Substitutions in a nanobody designed against PBS lyase

The target is PBS lyase from Methanoculleus, possibly a single domain of it.

Target sequence: MPTIDEIDTMRDARDVDGLIRALADPDEFVRSQAALSLGTLADPRAEEPLARVKSEDPSASVREAAATAHRWVVGRLREIEATR

Starting nanobody, numbered sequentially rather than by an antibody scheme: QVQLVESGGGLVQAGASLRLSCAASGSLLSSGVNFMGWYRQAPGKQRELVAAINASGSSTNYADSVKGRFTISRDRAKNMVYLQMNSLKPEDTAVYYCNFFAAYAGRIYRSWGQGTQVTVSS

The two are predicted to dock like this:
Amino acid sequence: MPTIDEIDTMRDARDVDGLIRALADPDEFVRSQAALSLGTLADPRAEEPLARVKSEDPSASVREAAATAHRWVVGRLREIEATR
Amino acid sequence: QVQLVESGGGLVQAGASLRLSCAASGSLLSSGVNFMGWYRQAPGKQRELVAAINASGSSTNYADSVKGRFTISRDRAKNMVYLQMNSLKPEDTAVYYCNFFAAYAGRIYRSWGQGTQVTVSS
């Protein structure tokens, strides 16, 4: 189970796969912070995992964080598409 | 950004209660996604979660070692977070840090207080 410092380290290192794995952590606050960290990175790999967490996580707080992060990822993907 | 000031620490006997308070101030307190919590660090140990609470107060989480003894609460209007600590044990001895986390405009913001010492003697 990653600590808060480990989530921050993964985000700073752009460890998208590590943060996606943290979306399954038993601690809802780890899941929320992993979701929001993925949102700030806006890597396309996070889109589907965040969509799933947004609808399926048992914690309302985690669903809310994932919904916010998912909107950021989708918004970034639309910006990239618009510039092509 | 957000400044955090803890209070309420002290030296108590095992079995006693303490209430920690954290006053938050700054520009990010009204952001839509934020969390506050209490972490603690004993000498030579990693900093660990004690309790956390979301912005609305609808969701809380506790370390297993404090469940049933500690209660986190939040007064959003006053920008205060509290930790009621009952049935204190010597192993609860640590510096307790208030923590603020926010996600805003695609960025993460994290703030820590300077800490308040809690010492529980047997």
């Amino acid at each position: 189970m990653p600590t808060i410092d480990e989530i921050d380290t993964m985000r700073d290192a752009r460890d998208v796969d590590g943060l996606i794995r943290a979306l399954a952590d038993p601690d809802e606050f780890v899941r929320s912070q992993a979701a929001l960290s993925l949102g700030t990175l806006a890597d396309p790999r996070a889109e589907e995992p965040l969509a799933r967490v947004k609808s399926e996580d048992p914690s309302a707080s985690v669903r809310e964080a994932a919904a916010t992060a998912h909107r950021w990822v989708v918004g970034r993907l639309r910006e990239i598409e618009a510039t092509r | 950004q957000v400044q955090l000031v803890e209070s309420g620490g002290g030296l108590v006997q095992a079995g006693a209660s303490l209430r920690l308070s954290c006053a938050a101030s700054g520009s990010l307190l009204s952001s839509g996604v934020n969390f506050m919590g209490w972490y603690r660090q004993a000498p030579g140990k990693q900093r660990e979660l004690v309790a956390a609470i979301n912005a609305s107060g609808s969701s809380t989480n506790y370390a297993d070692s404090v469940k049933g003894r500690f209660t986190i609460s939040r007064d959003r209007a006053k920008n205060m977070v509290y930790l009621q600590m009952n049935s204190l044990k010597p192993e609860d001895t640590a510096v307790y840090y208030c923590n603020f986390f926010a996600a805003y405009a695609g960025r993460i913001y994290r703030s820590w207080g300077q800490g308040t010492q809690v010492t529980v003697s047997s």

All structures here are computer models, and every effect on binding is predicted from them rather than measured.

What happens when the binder takes Thr60→Gln and Phe101→Leu together? Thr60 in CDR2 only grazes target Glu28 and Phe29, while Phe101 in CDR3 rests against target Gln33 and Leu36. The predicted effect is negative, so the starting sequence remains the working design. Gln60 still has little contact, Leu101 no longer reaches Leu36, and binder Phe35 loses its contact with Gln33. Leucine may be too small for this space, though the two substitutions cannot be judged separately.

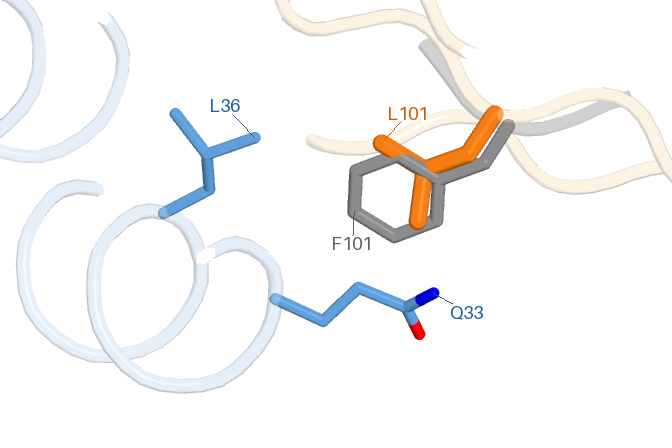
Phe101→Leu beside target Gln33 and Leu36, with the old side chain in gray, the new one in orange and target residues in blue. Dashes in these pictures mark polar contacts in a single prediction; the text goes by what most predictions agree on, which may be fewer bonds.

How does Phe35→Gln fare in CDR1, where the binder's ring lies against target Phe29, Ser32 and Gln33? Its predicted effect is positive, and this candidate becomes the working design. Gln35 stays against Phe29 and forms hydrogen bonds with Ser32 and Gln33, polar neighbors that probably suit an amide better than a ring. Elsewhere, binder Asn54 gains a hydrogen bond to target Ser61, and binder Trp112 meets target Ile4.

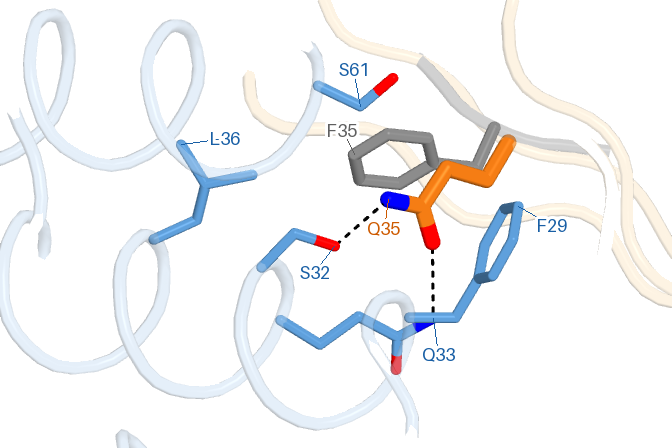
Phe35→Gln among target Phe29, Ser32, Gln33, Leu36 and Ser61.

What about Ile108→Val, which shortens a CDR3 side chain touching target Arg11, Leu36, Ser37 and Thr40? The predicted effect is positive, and the substitution is carried forward. Val108 keeps only the Arg11 and Leu36 contacts, but the backbone of binder Gly106 now hydrogen-bonds to Thr40. The smaller side chain may let the loop settle into place for that bond.

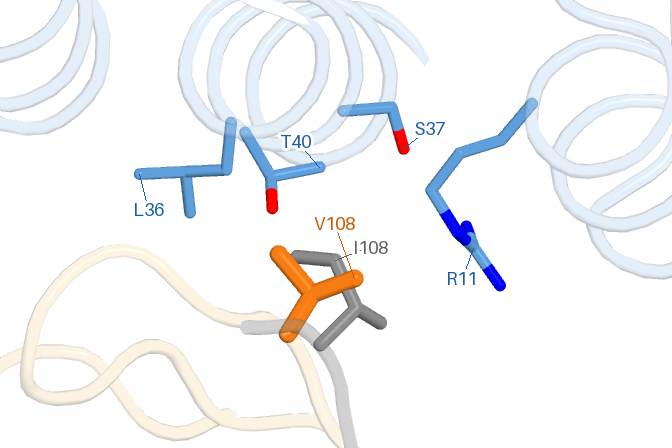
Ile108→Val with target Arg11, Leu36, Ser37 and Thr40.

Binder Ala52 in CDR2 sits against target Phe29, so what does Ala52→Phe do? It has a strongly negative predicted effect, and the alanine stays. The model finds no reliable placement for this candidate, leaving no new contacts to read. A plausible explanation is that the space beside Phe29 holds a methyl group but not a second ring.

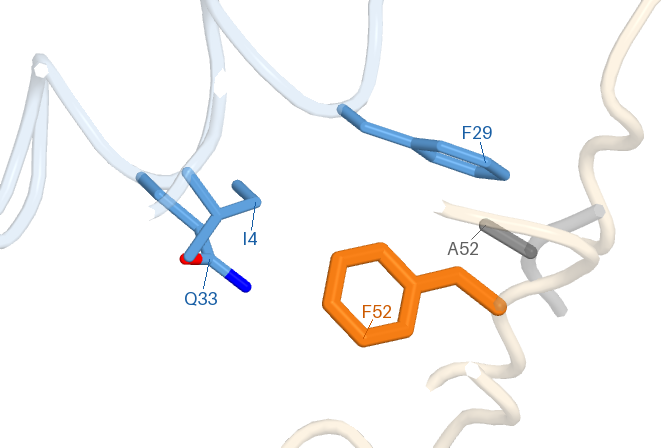
Ala52→Phe shown with target Ile4, Phe29 and Gln33.

With Val108 in place, what comes of Gln35→Phe? The binder's glutamine touches target Phe29 and hydrogen-bonds to target Ser32 and Gln33. The reversal has a negative predicted effect and is not kept. The ring contacts Phe29 and Ser32 but cannot supply either hydrogen bond, and the bond from binder Asn54 to target Ser61 also disappears. This supports the idea that polar contacts are what favor glutamine here.

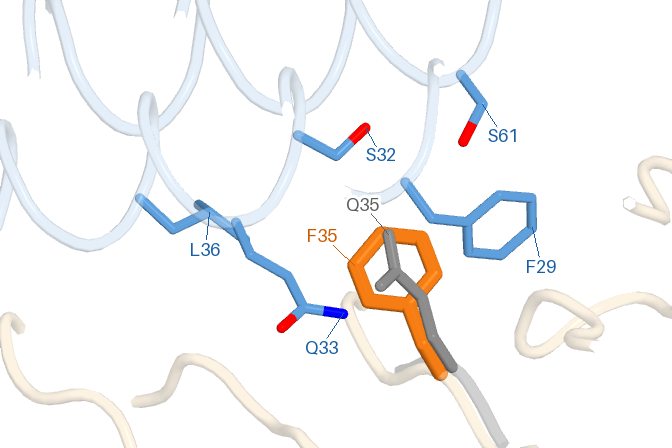
Gln35→Phe among target Phe29, Ser32, Gln33, Leu36 and Ser61.

What if CDR3 receives both Ala103→Val and Arg110→Met? Ala103 touches target Leu36 and Trp72. Arg110 lies along target Ile4 and Asp8, forming a salt bridge with Asp8 and a hydrogen bond with target Gln33. The predicted effect is strongly negative. The binder adopts a different pose, with Val103 on target Gly18 and Leu19 and Met110 on target Phe29 and Val30. Losing the charge pair, adding bulk at 103, or both may undermine the original arrangement.

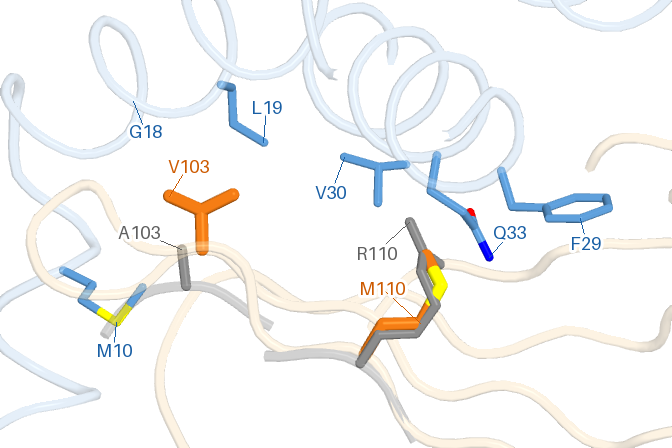
Arg110→Met and Ala103→Val, with the old binder laid onto the new pose, near target Met10, Gly18, Leu19, Phe29, Val30 and Gln33.

How do Phe101→Tyr and Val108→Gln work as a pair? The binder's Phe101 contacts target Gln33 and Leu36, and its Val108 contacts target Arg11 and Leu36. Together they have a large negative predicted effect. Tyr101 keeps the ring's partners, and Gln108 hydrogen-bonds to target Arg11, Thr40 and the Leu36 backbone. However, binder Asn54 loses contact with target Phe29, as does binder Trp112 with target Ile4. The new bonds may not repay the cost of burying polar groups near Leu36, but neither substitution can be singled out.

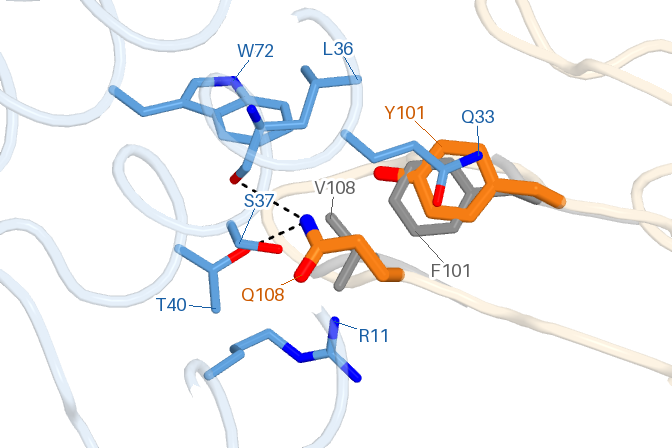
Val108→Gln and Phe101→Tyr with target Arg11, Gln33, Leu36, Ser37, Thr40 and Trp72.

What follows from Asn61→Glu combined with Phe101→Trp? Asn61 in CDR2 hydrogen-bonds to target Asp27 and touches target Phe29, while binder Phe101 lies on target Gln33 and Leu36. The effect is predicted to be strongly negative. Glu61 brings a negative charge close to that of Asp27. Trp101 retains both contacts, but binder Gly106 loses its bond to target Thr40 and binder Val108 leaves Leu36. Charge repulsion and crowding of CDR3 could both contribute.

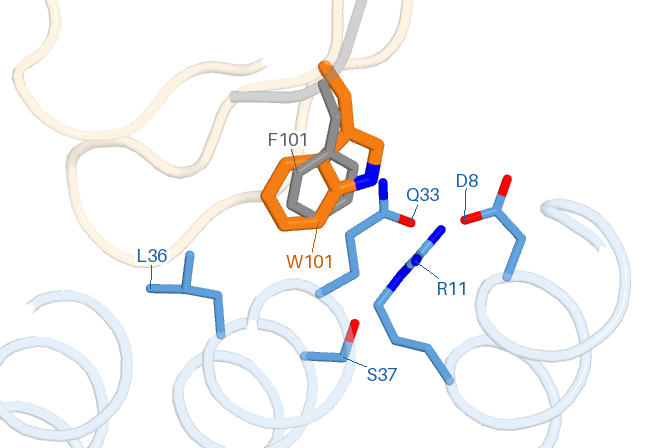
Phe101→Trp near target Asp8, Arg11, Gln33, Leu36 and Ser37.

And Thr60→Val with Arg110→Asn? Binder Thr60 just brushes target Phe29, whereas binder Arg110 engages target Ile4, Asp8 and Gln33. This candidate also has a strongly negative predicted effect. Val60 remains peripheral, Asn110 offers only a hydrogen bond to Asp8, and the bond between binder Gly106 and target Thr40 is lost. Losing arginine's charge and reach seems the likelier cause, although that substitution is not tested alone.

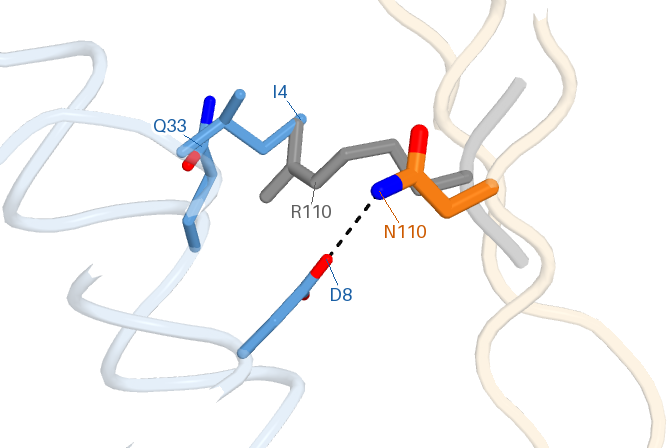
Arg110→Asn beside target Ile4, Asp8 and Gln33.

What do Val33→Pro in CDR1 and Ala103→Gly in CDR3 do together? Both old residues touch target Leu36, and Ala103 also meets target Trp72. The predicted effect is positive, and both substitutions enter the working design. Pro33 lies against target Leu36, Glu64, Ala65 and Thr68, while Gly103 makes hardly any contact. Binder Gln35 gains a hydrogen bond to the backbone of target Phe29 and closer contact with target Gln33, and binder Val108 reaches target Thr40. The loops may sit more snugly, but the credit belongs to the pair.

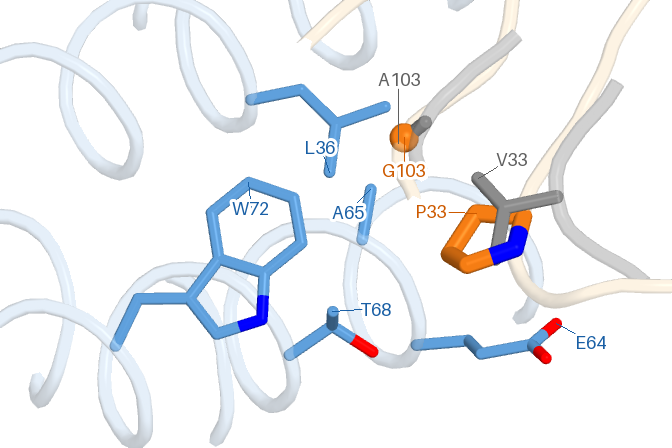
Val33→Pro and Ala103→Gly with target Leu36, Glu64, Ala65, Thr68 and Trp72.

How does the binder respond to Phe101→Ile alone, replacing the ring that contacts target Gln33 and Leu36? The predicted effect is large and negative. Ile101 touches only Gln33. Binder Gln35 also loses its bond to the target Phe29 backbone, and binder Val108 and Arg110 lose packing against target Thr40 and Asp8, respectively. The flat ring appears to support its neighbors in a way the branched side chain cannot.

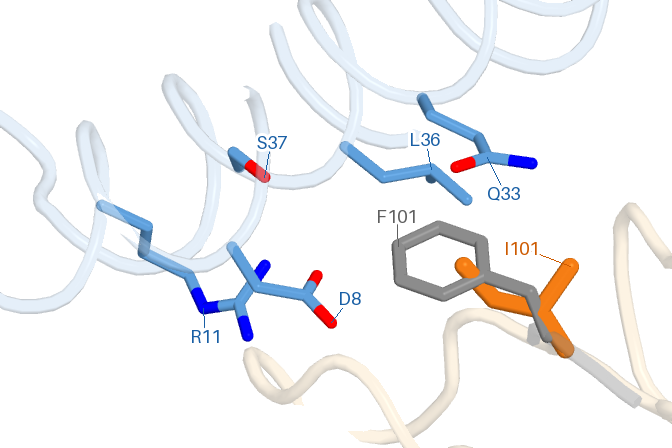
Phe101→Ile near target Asp8, Arg11, Gln33, Leu36 and Ser37.

What of Phe101→Gly, which removes that binder side chain from beside target Gln33 and Leu36? Again the predicted effect is strongly negative. Gly101 has no stable contact, and binder Pro33 and Val108 part from target Leu36 and Thr40, respectively. Binder Gln35 loses its bond to the target backbone too. The missing ring probably leaves a gap that loosens the surrounding interface.

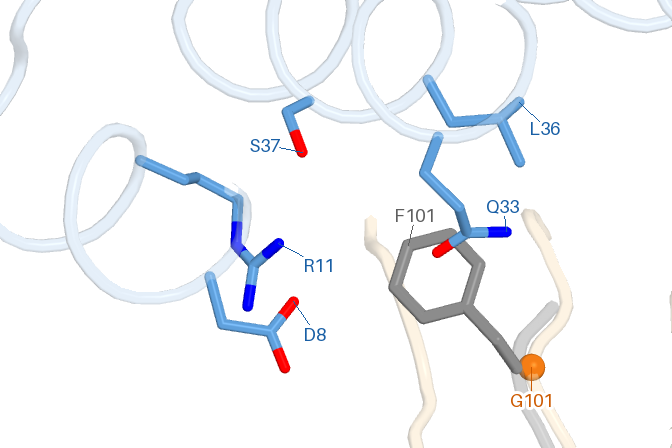
Phe101→Gly near target Asp8, Arg11, Gln33, Leu36 and Ser37.

Binder Asn61 hydrogen-bonds to target Asp27 and leans on target Phe29, so how does Asn61→Asp turn out? Its predicted effect is negative, and asparagine is retained. Asp61 still touches Phe29, but the hydrogen bond gives way to two negative charges close together. Since the side chain's shape hardly changes, this exchange is the likely reason.

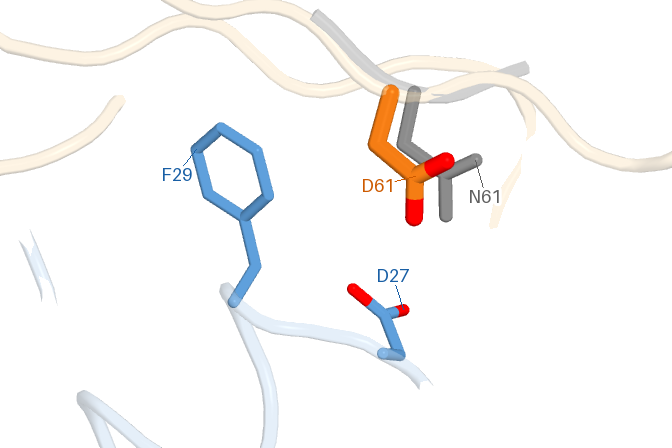
Asn61→Asp beside target Asp27 and Phe29.

What does Gly106→Leu do at a CDR3 position whose backbone hydrogen-bonds to target Thr40? The prediction is a negative effect. Leu106 reaches target Trp72, but the Thr40 bond is gone, and binder Pro33 loses contact with target Leu36, Ala65 and Thr68. Making room for leucine may shift the binder enough to outweigh the new hydrophobic contact.

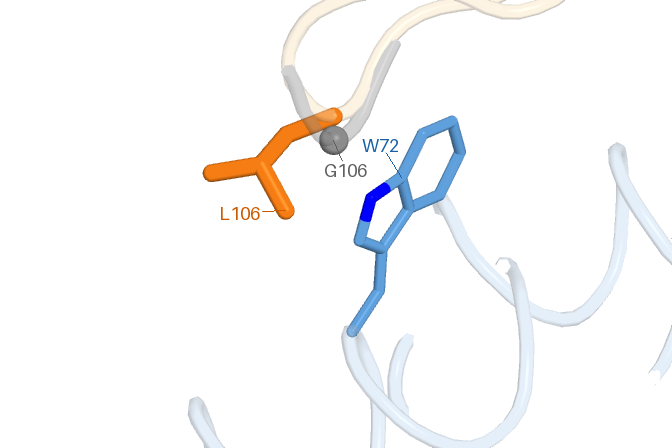
Gly106→Leu with target Trp72.

How about Pro33→Arg together with Ser59→Ala? Binder Pro33 contacts target Leu36, Glu64, Ala65 and Thr68, and Ser59 in CDR2 hydrogen-bonds to target Glu28. The combined predicted effect is negative. Arg33 forms a salt bridge with Glu64 but gives up the other partners, and Ala59 lacks the hydroxyl that bonds to Glu28. Binder Gln35 also loses its bond to the target Phe29 backbone and its packing against target Gln33. The new charge pair apparently does not cover these losses.

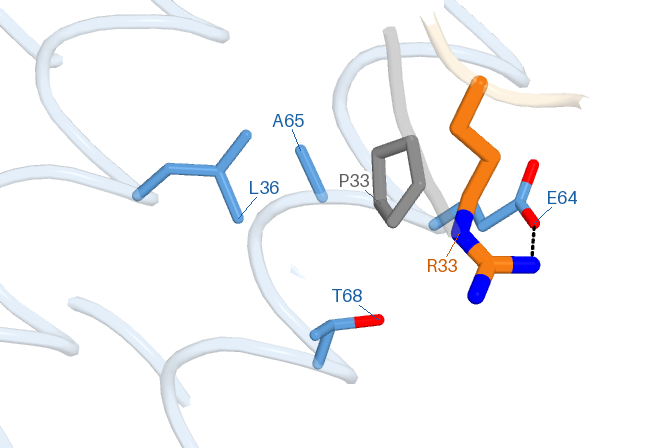
Pro33→Arg with target Leu36, Glu64, Ala65 and Thr68.

What happens when Ala52→Phe is paired with Arg110→Ser? Binder Ala52 touches target Phe29, and binder Arg110 has its salt bridge to target Asp8 alongside contacts with target Ile4 and Gln33. The predicted effect is strongly negative, and the model cannot settle on a bound arrangement. Ala52→Phe alone does the same in an earlier candidate, so this says little about serine at 110.

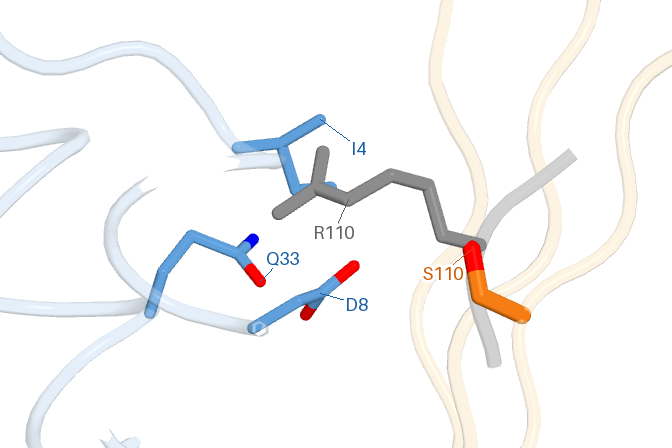
Arg110→Ser shown with target Ile4, Asp8 and Gln33.

How does Gly106→Pro fare, given the hydrogen bond between this binder glycine's backbone and target Thr40? It carries a large negative predicted effect, so glycine stays. The contacts do not explain this: the bond survives, and binder Ala105 and Val108 both gain contact with target Trp72. As leucine is also disfavored here, the loop may depend on glycine's small size or backbone freedom.

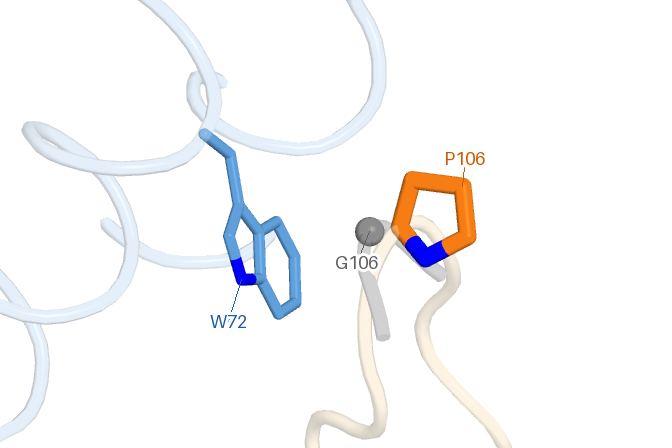
Gly106→Pro with target Trp72.

What results from Pro33→Asn, where the binder's proline meets target Leu36, Glu64, Ala65 and Thr68? The predicted effect is roughly neutral, and the working design keeps proline. Asn33 only skims Leu36 and Thr68, so the contacts do not account for the tie. Proline's broad packing may matter less than it appears to.

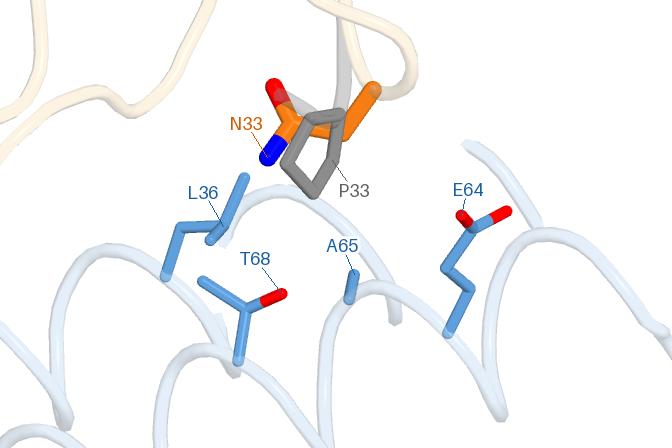
Pro33→Asn with target Leu36, Glu64, Ala65 and Thr68.

Which candidate is best overall? It is the working design carrying Val33→Pro, Phe35→Gln, Ala103→Gly and Ile108→Val. Relative to the start, the predicted effect is strongly positive, and the interface is modelled with confidence.

Final sequence: QVQLVESGGGLVQAGASLRLSCAASGSLLSSGPNQMGWYRQAPGKQRELVAAINASGSSTNYADSVKGRFTISRDRAKNMVYLQMNSLKPEDTAVYYCNFFAGYAGRVYRSWGQGTQVTVSS

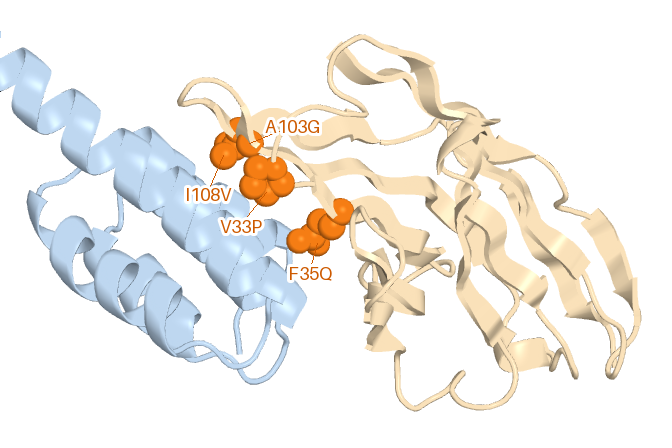
The whole final complex, with the target in pale blue, the binder in pale orange and the side chains that differ from the start as orange spheres.

What, then, does this target want from a binder? Along the target helix bearing Phe29, Gln33, Leu36 and Thr40, the predictions favor a hydrogen-bonding glutamine at binder position 35, phenylalanine at 101 and a compact valine at 108. They also favor small binder residues nearby: alanine at 52, glycine at 106, and glycine at 103 as introduced with proline at 33, where asparagine does about as well.

Around this center, the favored design pairs binder Arg110 with target Asp8 and offers target Asp27 and Glu28 the neutral hydrogen-bond donors Asn61 and Ser59, though the evidence for positions 110 and 59 comes only from paired substitutions. In the binder's framework, Tyr39 and Trp112 cover target Ile4 and Arg47 pairs with target Asp5, while Asn54 in CDR2 bonds to target Ser61. None of these is varied, so their importance is untested.

The predictions argue against an acidic residue at binder position 61, a bulky ring at 52, and replacing Phe101, Gly106 or Arg110. An added contact tends not to be favored when it comes at the expense of those already in place.